# Nanobody variants against a Micromonosporaceae STAS domain

The target is a STAS domain-containing protein from Micromonosporaceae, and the sequence used here may be one domain of the full protein. The site centres on a β-strand rich in valine and alanine near the N-terminus, together with the face of a neighbouring helix and some flanking loops.

Target sequence: MSDRREVAAVVVVTESFDGVAVYRWERVISDAVAQRPQRLTVDLRDSPLIDATAIGVLLCAHRQMISDGGRMELCGPSARVRRILRLARLDHVFEIVEGQAVDTVQG

Starting nanobody (VHH): EVQLVESGGGLVQPGRSLTLSCAASGSTISGYLMGWYRQAPGKQRELVAAIRGGTIFYADSVKGRFTISRDNAKNSIYLQMNSLRPEDTALYYCARLRGISDPPDYWGQGTQVTVSS

In silico complex, binder last:
Amino acid sequence: MSDRREVAAVVVVTESFDGVAVYRWERVISDAVAQRPQRLTVDLRDSPLIDATAIGVLLCAHRQMISDGGRMELCGPSARVRRILRLARLDHVFEIVEGQAVDTVQG
Amino acid sequence: EVQLVESGGGLVQPGRSLTLSCAASGSTISGYLMGWYRQAPGKQRELVAAIRGGTIFYADSVKGRFTISRDNAKNSIYLQMNSLRPEDTALYYCARLRGISDPPDYWGQGTQVTVSS
């Protein structure tokens, strides 16, 4: 399929990525992925917690981004979130960048 | 019914900055994907940046130099353009989008940005 990829997307999660909030952020992330950007950054700098359902959302987005010829990264997950990802053996699955994607996110 | 009015265009030197504004009337922008397009002479209109809720989109050619923002209280979006280059010369349009790849529902009339080399 055509890769319309001169576009980068940034999703800023502004609360804990757990519980009922996962429904809203799943929709936001799915919408961003559906636009087929070359890159998707999920910015977790203001999202202190993650649960198993949210990890599933990120994995689905990761797989879809790769299938579309793009890539996904996580920006600035907290130490707690990083530990959860490591215990789940996902620290090598997600590209994690340290947290200064500041000039690309306005809201 | 929805009207989008751009302002802030002008003639600037390379390396300088400019801020575009777009005021919407007739409908709230809250909840909609709003964005900026540009059309350079002899080229097709292209997406520059778009914003909805927690998601921002940038064309690769402007990422890191341009910043889109939204002020729901003023029913407005903005485009901060830094490190301007001659190739940024274009007519800049505010738009309400259905999706990044779809034609917008509404357009403004455009504001000209000219970067003299």

All structures and binding effects here are model predictions, so experiments could show something different. Residues are numbered sequentially along each chain, not by an antibody scheme.

In the starting design, CDR2 and the framework just after it run alongside the target strand. Binder Gly54, Ile56, Tyr58 and Asp60 form backbone hydrogen bonds with target Val12, Val10, Ala8 and Glu6, respectively, in the pattern of an antiparallel β-pairing. Between them, binder Thr55 rests on target Val11, and binder Phe57 lies against target Val7, Ala9, Ala32 and Gln35. Binder Arg52 forms a salt bridge with target Asp31, and Ile100 in CDR3 meets target Gln35.

## 1. Gly54→Phe/Ile56→Gln/Ile100→Asn

The variant Gly54→Phe/Ile56→Gln/Ile100→Asn scores far below the starting design. It has no reliable docked arrangement, so its contacts are unknown. Before the change, binder Gly54 and Ile56 pair with the target strand, while the side chains of Ile56 and Ile100 touch target Val105 and Gln35, respectively. Adding a large ring and making two hydrophobic side chains polar could each be costly, but their effects cannot be separated here.

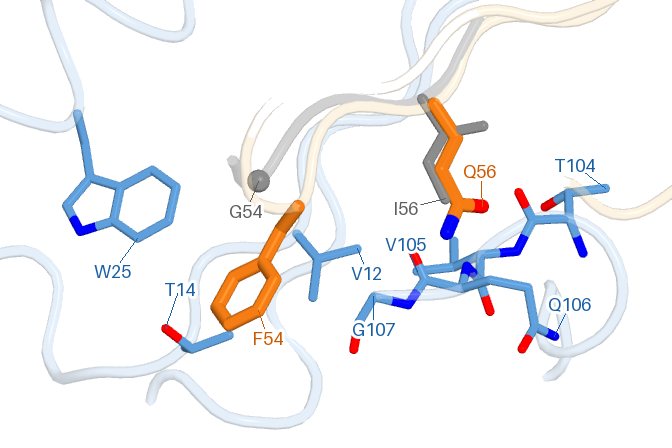
Gly54→Phe/Ile56→Gln laid onto the earlier pose near target Val12, Trp25 and Val105, with old side chains in gray, new ones in orange and target residues in blue. In every panel, a dashed line is a polar contact in that particular model; the text counts only contacts that most of the models share.

## 2. Tyr58→Asp

With Tyr58→Asp in CDR2, predicted affinity decreases sharply from that of the starting design. The tyrosine bonds through its backbone to target Ala8 and leans on target Thr104, whereas the aspartate variant cannot be placed with confidence. Aspartate has the same backbone groups, but it is short, charged and poorly suited to β-strands, so it may unsettle the pairing as well as remove the aromatic surface.

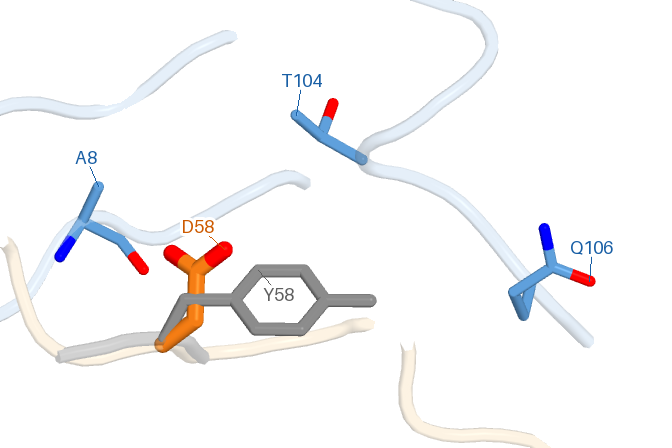
Tyr58→Asp laid onto the earlier pose, with target Ala8, Thr104 and Gln106.

## 3. Phe57→Ala

Phe57→Ala makes a far poorer predicted binder than the starting design. The phenyl ring spans Val7 and Ala9 on the target strand and Ala32 and Gln35 on the helix. With only a methyl group in its place, no dependable complex emerges. The likely reason is that this largely nonpolar groove needs a substantial side chain to fill it.

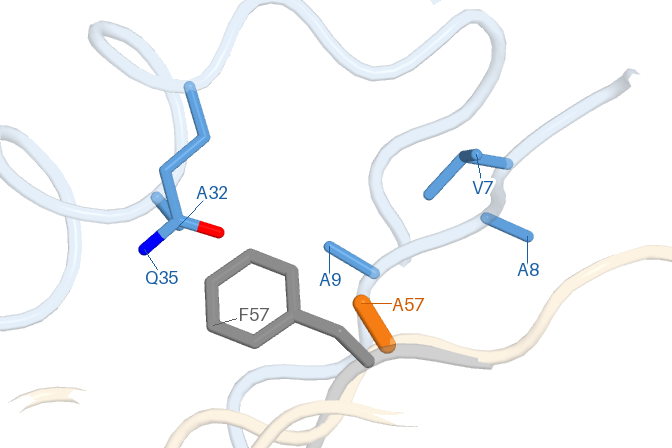
Phe57→Ala among target Val7, Ala9, Ala32 and Gln35.

## 4. Thr55→Ile

Thr55→Ile ranks higher than the starting design and becomes the best design so far. Threonine at this CDR2 position touches only target Val11. Isoleucine keeps that contact and also reaches Val28, Asp31 and Ala32 on the target helix. The binder shifts, and its Phe57 loses contact with target Ala32. Isoleucine retains the β-branched shape of threonine while offering more hydrocarbon and no hydroxyl, which probably suits the valine-lined space between strand and helix.

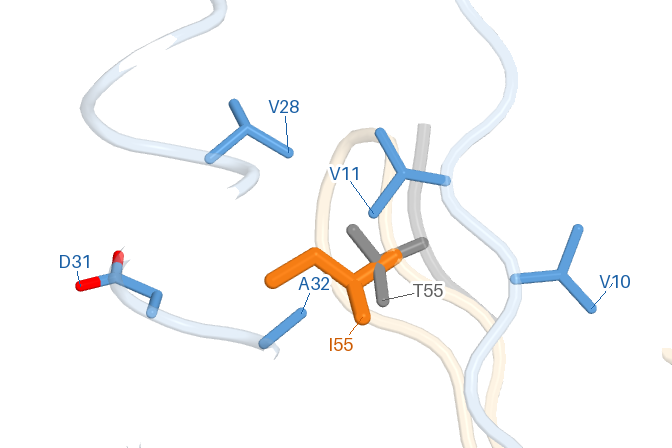
Thr55→Ile with target Val11, Val28, Asp31 and Ala32.

## 5. Phe57→Tyr

Made on the Ile55 design, Phe57→Tyr is predicted to weaken binding greatly. Tyrosine touches target Ala9 and Gln35 just as phenylalanine does, although the binder moves on the target. The added hydroxyl may be hard to accommodate in this particular design, but the contacts do not explain so large a drop.

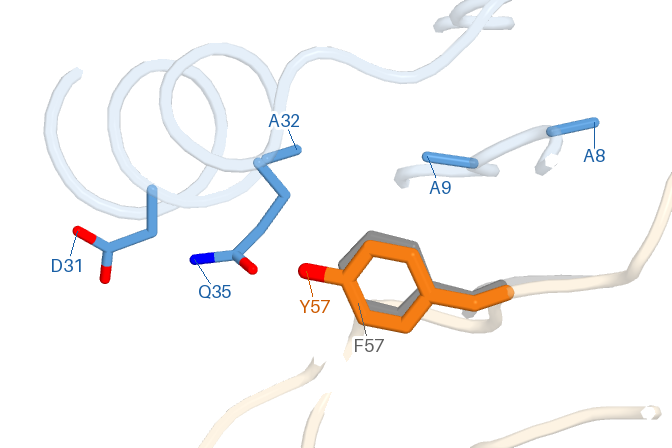
Phe57→Tyr beside target Ala9, Ala32 and Gln35.

## 6. Ile56→Val/Phe57→Val/Ala59→Leu

The CDR2 combination Ile56→Val/Phe57→Val/Ala59→Leu ranks far lower than the best design so far. Binder Val56 keeps the backbone bond to target Val10, and Leu59, like the alanine before it, only grazes target Glu6 and Val7. Binder Val57 touches target Val7 and Ala9 but no longer reaches Gln35, and in the shifted pose binder Ile55 loses target Val11. Valine may be too short to bridge strand and helix, although none of these mutations is tested alone.

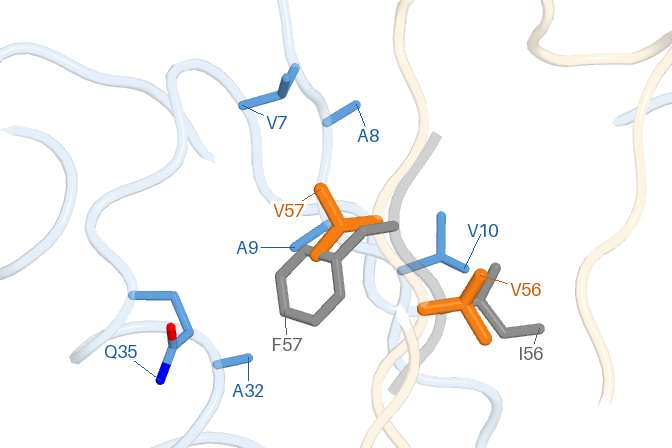
Ile56→Val/Phe57→Val with target Val7, Ala9, Val10 and Gln35.

## 7. Phe57→Leu

Phe57→Leu scores about level with the best design so far and is not carried forward. Leucine keeps the contacts with target Ala9 and Gln35 and adds Val7, while a change in pose takes binder Ile55 off target Val11. An aromatic ring thus seems dispensable at position 57 if a sizeable hydrophobic side chain replaces it.

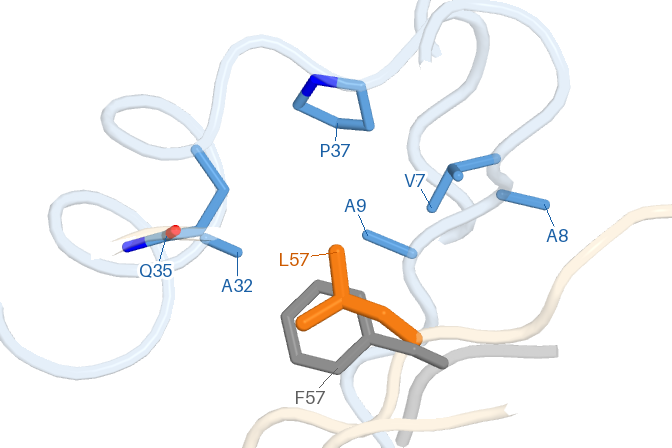
Phe57→Leu among target Val7, Ala9, Ala32 and Gln35.

## 8. Ile56→Thr

Predicted affinity is essentially unchanged by Ile56→Thr, so isoleucine stays. The backbone bond to target Val10 persists, and framework Lys63 gains a hydrogen bond to target Thr41. Position 56 appears to contribute mainly through its main chain, which would explain why a small, polar residue that favors strands is tolerated.

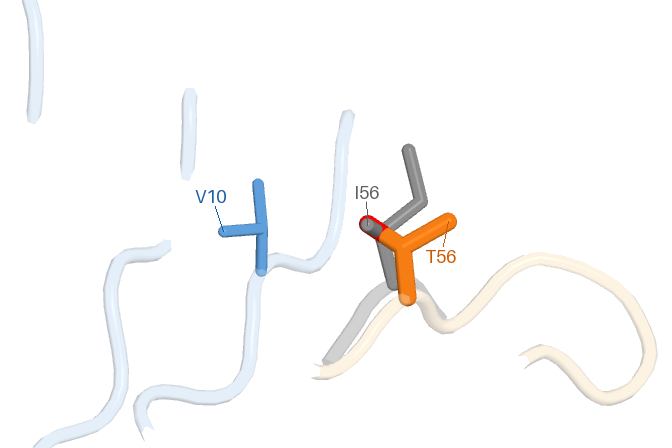
Ile56→Thr next to target Val10.

## 9. Ile56→Asn/Tyr58→Lys/Ile100→Val

Ile56→Asn/Tyr58→Lys/Ile100→Val gives a much poorer predicted binder than the best design so far. Beforehand, binder Ile56 and Tyr58 pair with target Val10 and Ala8, and binder Ile100 lies against target Arg5 and Gln35. Afterwards, the binding mode is uncertain. Changing two pairing residues together, one of them to the weak strand former asparagine, may destabilize the CDR2 strand, but no single mutation can be blamed.

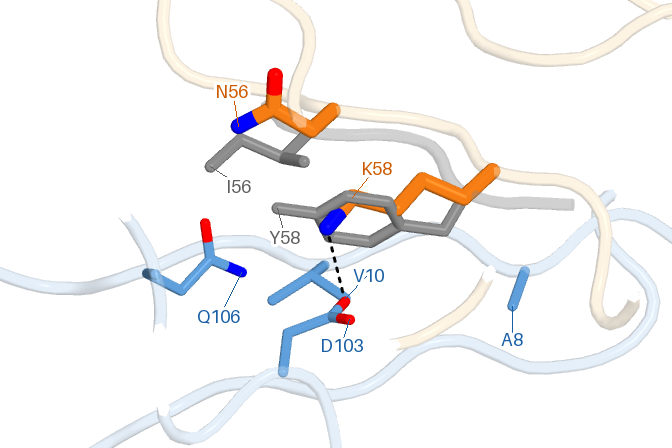
Ile56→Asn/Tyr58→Lys with target Ala8, Val10, Asp103 and Gln106.

## 10. Gly54→Tyr/Ala59→Tyr/Ile100→Leu

The variant Gly54→Tyr/Ala59→Tyr/Ile100→Leu scores below the best design so far. In a shifted pose, binder Tyr54 keeps the backbone bond to target Val12 and adds contacts with Thr14 and Trp25, and binder Tyr59 settles on target Val7. In CDR3, however, Leu100 only brushes target Gln35, giving up the isoleucine's backbone hydrogen bond and its packing against target Arg5 and Gln35. That loss may outweigh the new aromatic contacts, though the three effects are entangled.

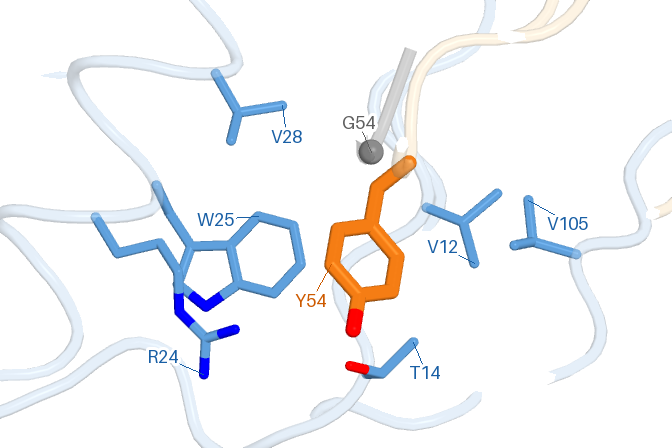
Gly54→Tyr near target Val12, Thr14 and Trp25.

## 11. Ile100→Glu

Ile100→Glu causes a large decrease in predicted affinity. Isoleucine rests against target Arg5 and Gln35 and bonds to the latter through its backbone, while the glutamate variant yields no trustworthy pose. A nearby arginine might seem to invite an acidic partner, but the result suggests that nonpolar packing matters more at this spot.

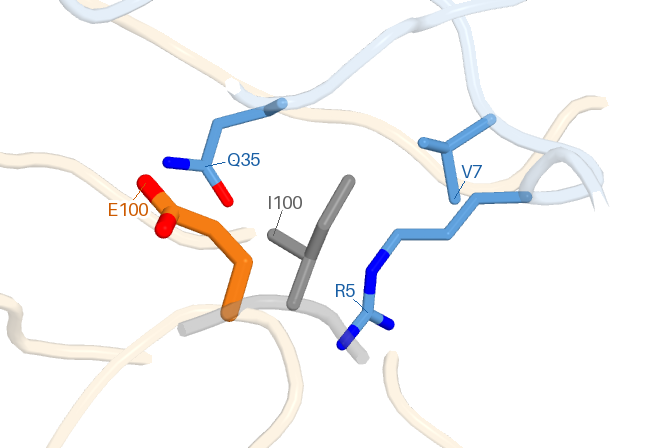
Ile100→Glu with target Arg5, Val7 and Gln35.

## 12. Ile55→His

With Ile55→His, the design ranks far lower than the best so far. Isoleucine sits among target Val11, Val28, Asp31 and Ala32, and once it is replaced the binder has no well-defined placement. A flat, polar imidazole is probably a poor match for this mostly aliphatic pocket in both shape and chemistry.

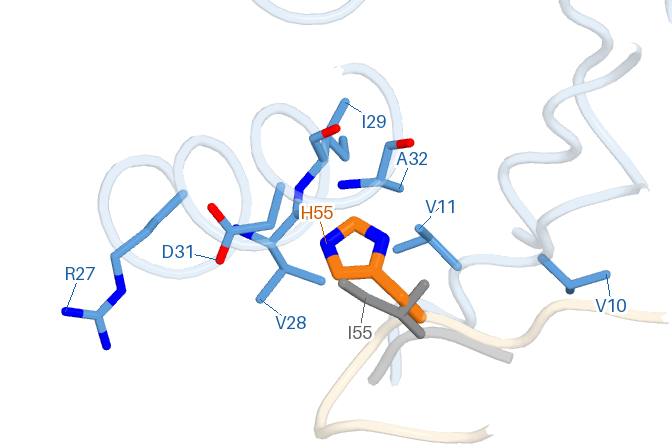
Ile55→His laid onto the earlier pose, among target Val11, Val28, Asp31 and Ala32.

## 13. Phe57→Ile

Phe57→Ile ranks about the same as the best design so far, and phenylalanine is retained. Like leucine, isoleucine touches target Val7, Ala9 and Gln35, with a shift that separates binder Ile55 from target Val11. Both aliphatic replacements still reach from strand to helix, and the contact they gain may roughly offset the one lost.

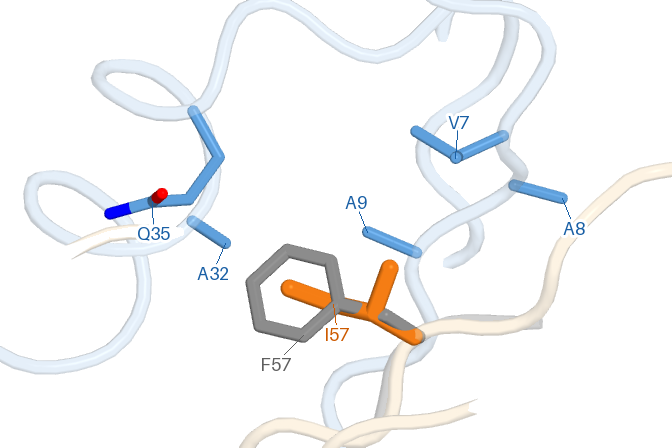
Phe57→Ile beside target Val7, Ala9, Ala32 and Gln35.

## 14. Ser101→Asn

Ser101→Asn in CDR3 is predicted to strengthen binding, and it joins Ile55 in the best design so far. Serine makes only glancing contact with target Arg5 and Gln35. Asparagine, with some movement of the binder, forms a hydrogen bond to the backbone of target Gln35. Its longer amide side chain plausibly spans a gap that the serine hydroxyl cannot, securing CDR3 at the end of the helix.

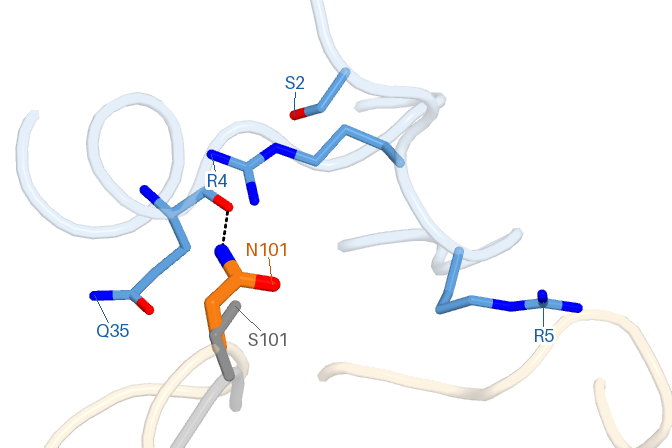
Ser101→Asn near target Arg4, Arg5 and Gln35.

## 15. Gly54→Pro

Predicted affinity increases with Gly54→Pro, which is carried forward alongside Ile55 and Asn101. In the preceding design, binder Gly54 only skims target Val10, Val11, Val12 and Val28. Proline restores the backbone bond to target Val12 seen earlier and sets its ring against Trp25 and Val28 on the target helix. It lacks an amide hydrogen, but its carbonyl can still accept a hydrogen bond. The gain may come from both the compact nonpolar surface and a stiffer CDR2 turn.

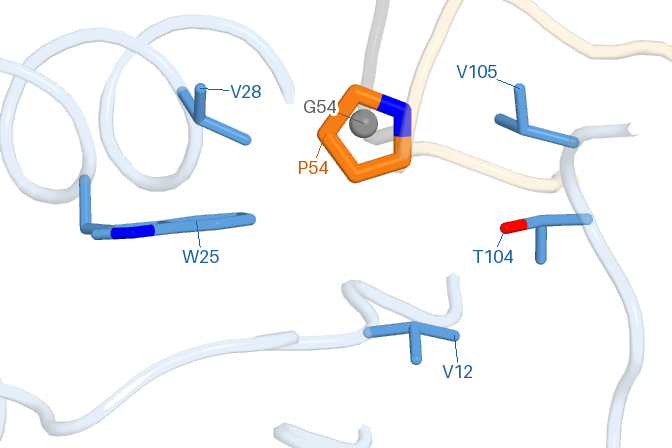
Gly54→Pro with target Val12, Trp25 and Val28.

## 16. Ile56→Leu/Phe57→Tyr/Ile100→Val

Ile56→Leu/Phe57→Tyr/Ile100→Val scores above the Pro54 design, and all three mutations enter the best design so far. Binder Leu56 keeps the backbone bond to target Val10 but loses contact with Thr104. Binder Tyr57 stays on target Ala9 and Gln35 and leaves Val7. Binder Val100 retains its packing and backbone bond with target Gln35 while giving up Arg5 and Val7.

These thinner contacts do not account for the gain. Tyr57 alone is strongly unfavorable in variant 5, so its effect may depend on the accompanying mutations or on Pro54 and Asn101, or the other changes may simply outweigh its cost.

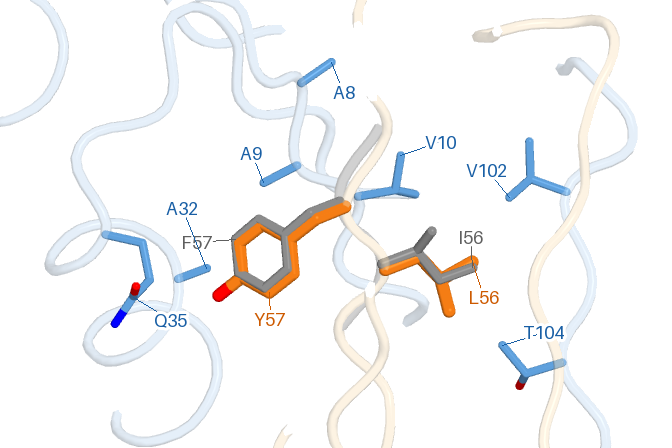
Ile56→Leu/Phe57→Tyr with target Ala9, Val10, Gln35 and Thr104.

## 17. Ile55→Leu

The Ile55→Leu variant is a poorer predicted binder than the best design so far. Isoleucine here touches target Val11, Val28 and Ala32, whereas leucine keeps only Ala32. Because the two are equal in size and similarly hydrophobic, shape is the likely cause: moving the branch one carbon outward seems to spoil the fit against the target valines.

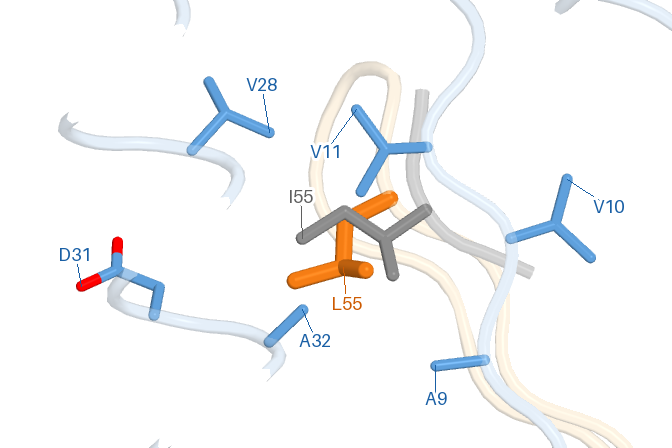
Ile55→Leu among target Val11, Val28 and Ala32.

## 18. Asp102→Asn

Asp102→Asn leaves predicted binding about where it is, and the aspartate is kept. Neither residue at this CDR3 position makes a lasting contact with the target, which is consistent with the small consequence of removing the charge.

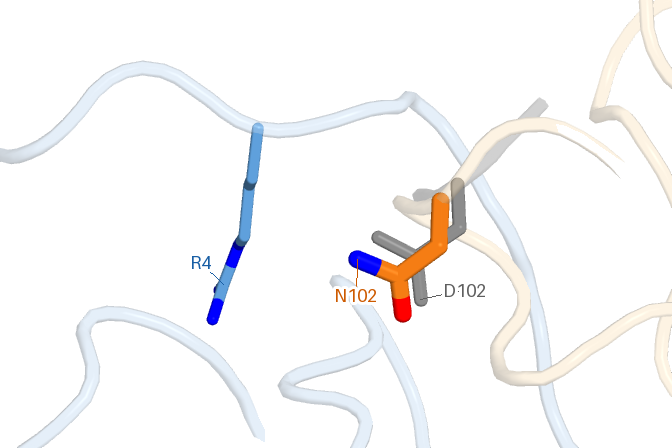
Asp102→Asn with target Arg4.

## 19. Ile55→Met

Ile55→Met scores far below the best design so far. Methionine keeps contact with target Val28 and reaches Asp31, but loses Val11 and Ala32. It therefore lies against the helix without linking it to the strand. A long, flexible side chain apparently cannot stand in for the compact branch of isoleucine.

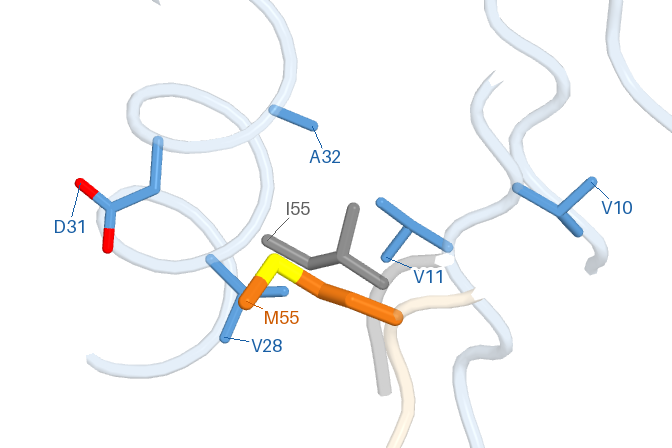
Ile55→Met with target Val11, Val28, Asp31 and Ala32.

## Final design

The best design overall is variant 16, which ranks far higher than the starting nanobody and has a confidently predicted interface. It carries Gly54→Pro/Thr55→Ile/Ile56→Leu/Phe57→Tyr/Ile100→Val/Ser101→Asn.

Final sequence: EVQLVESGGGLVQPGRSLTLSCAASGSTISGYLMGWYRQAPGKQRELVAAIRGPILYYADSVKGRFTISRDNAKNSIYLQMNSLRPEDTALYYCARLRGVNDPPDYWGQGTQVTVSS

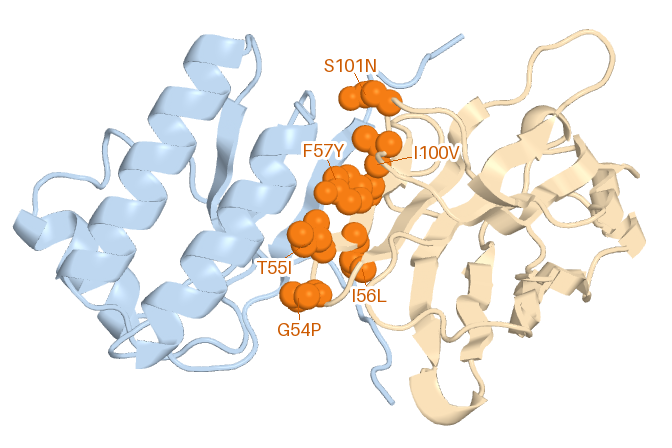
The whole final complex, with the target in pale blue, the binder in pale orange and the side chains that differ from the start as orange spheres.

## What this target wants from a binder

The predictions favor a binder that pairs with the target strand, using the backbone of positions 54, 56, 58 and 60 against target Val12, Val10, Ala8 and Glu6. Position 56 accepts isoleucine or threonine, and leucine in the final combination. Position 58 is best left as tyrosine, since aspartate is strongly disfavored and lysine appears only in a low-ranking combination.

Between strand and helix, the predictions favor hydrophobic side chains of particular shapes. Proline at 54 covers target Trp25 and Val28. Isoleucine at 55 links target Val11 to Val28 and Ala32, and it outranks threonine, leucine, methionine and histidine. Position 57 needs enough bulk to span target Ala9 and Gln35: phenylalanine, leucine and isoleucine are comparable, while tyrosine fares well only in the later combination. In CDR3, the favored arrangement holds target Gln35 with isoleucine or valine at 100 and a hydrogen-bonding asparagine at 101.

The changes to avoid, by these predictions, are an acidic residue at 58 or 100, a very small side chain at 57, and any of the tested replacements for isoleucine at 55.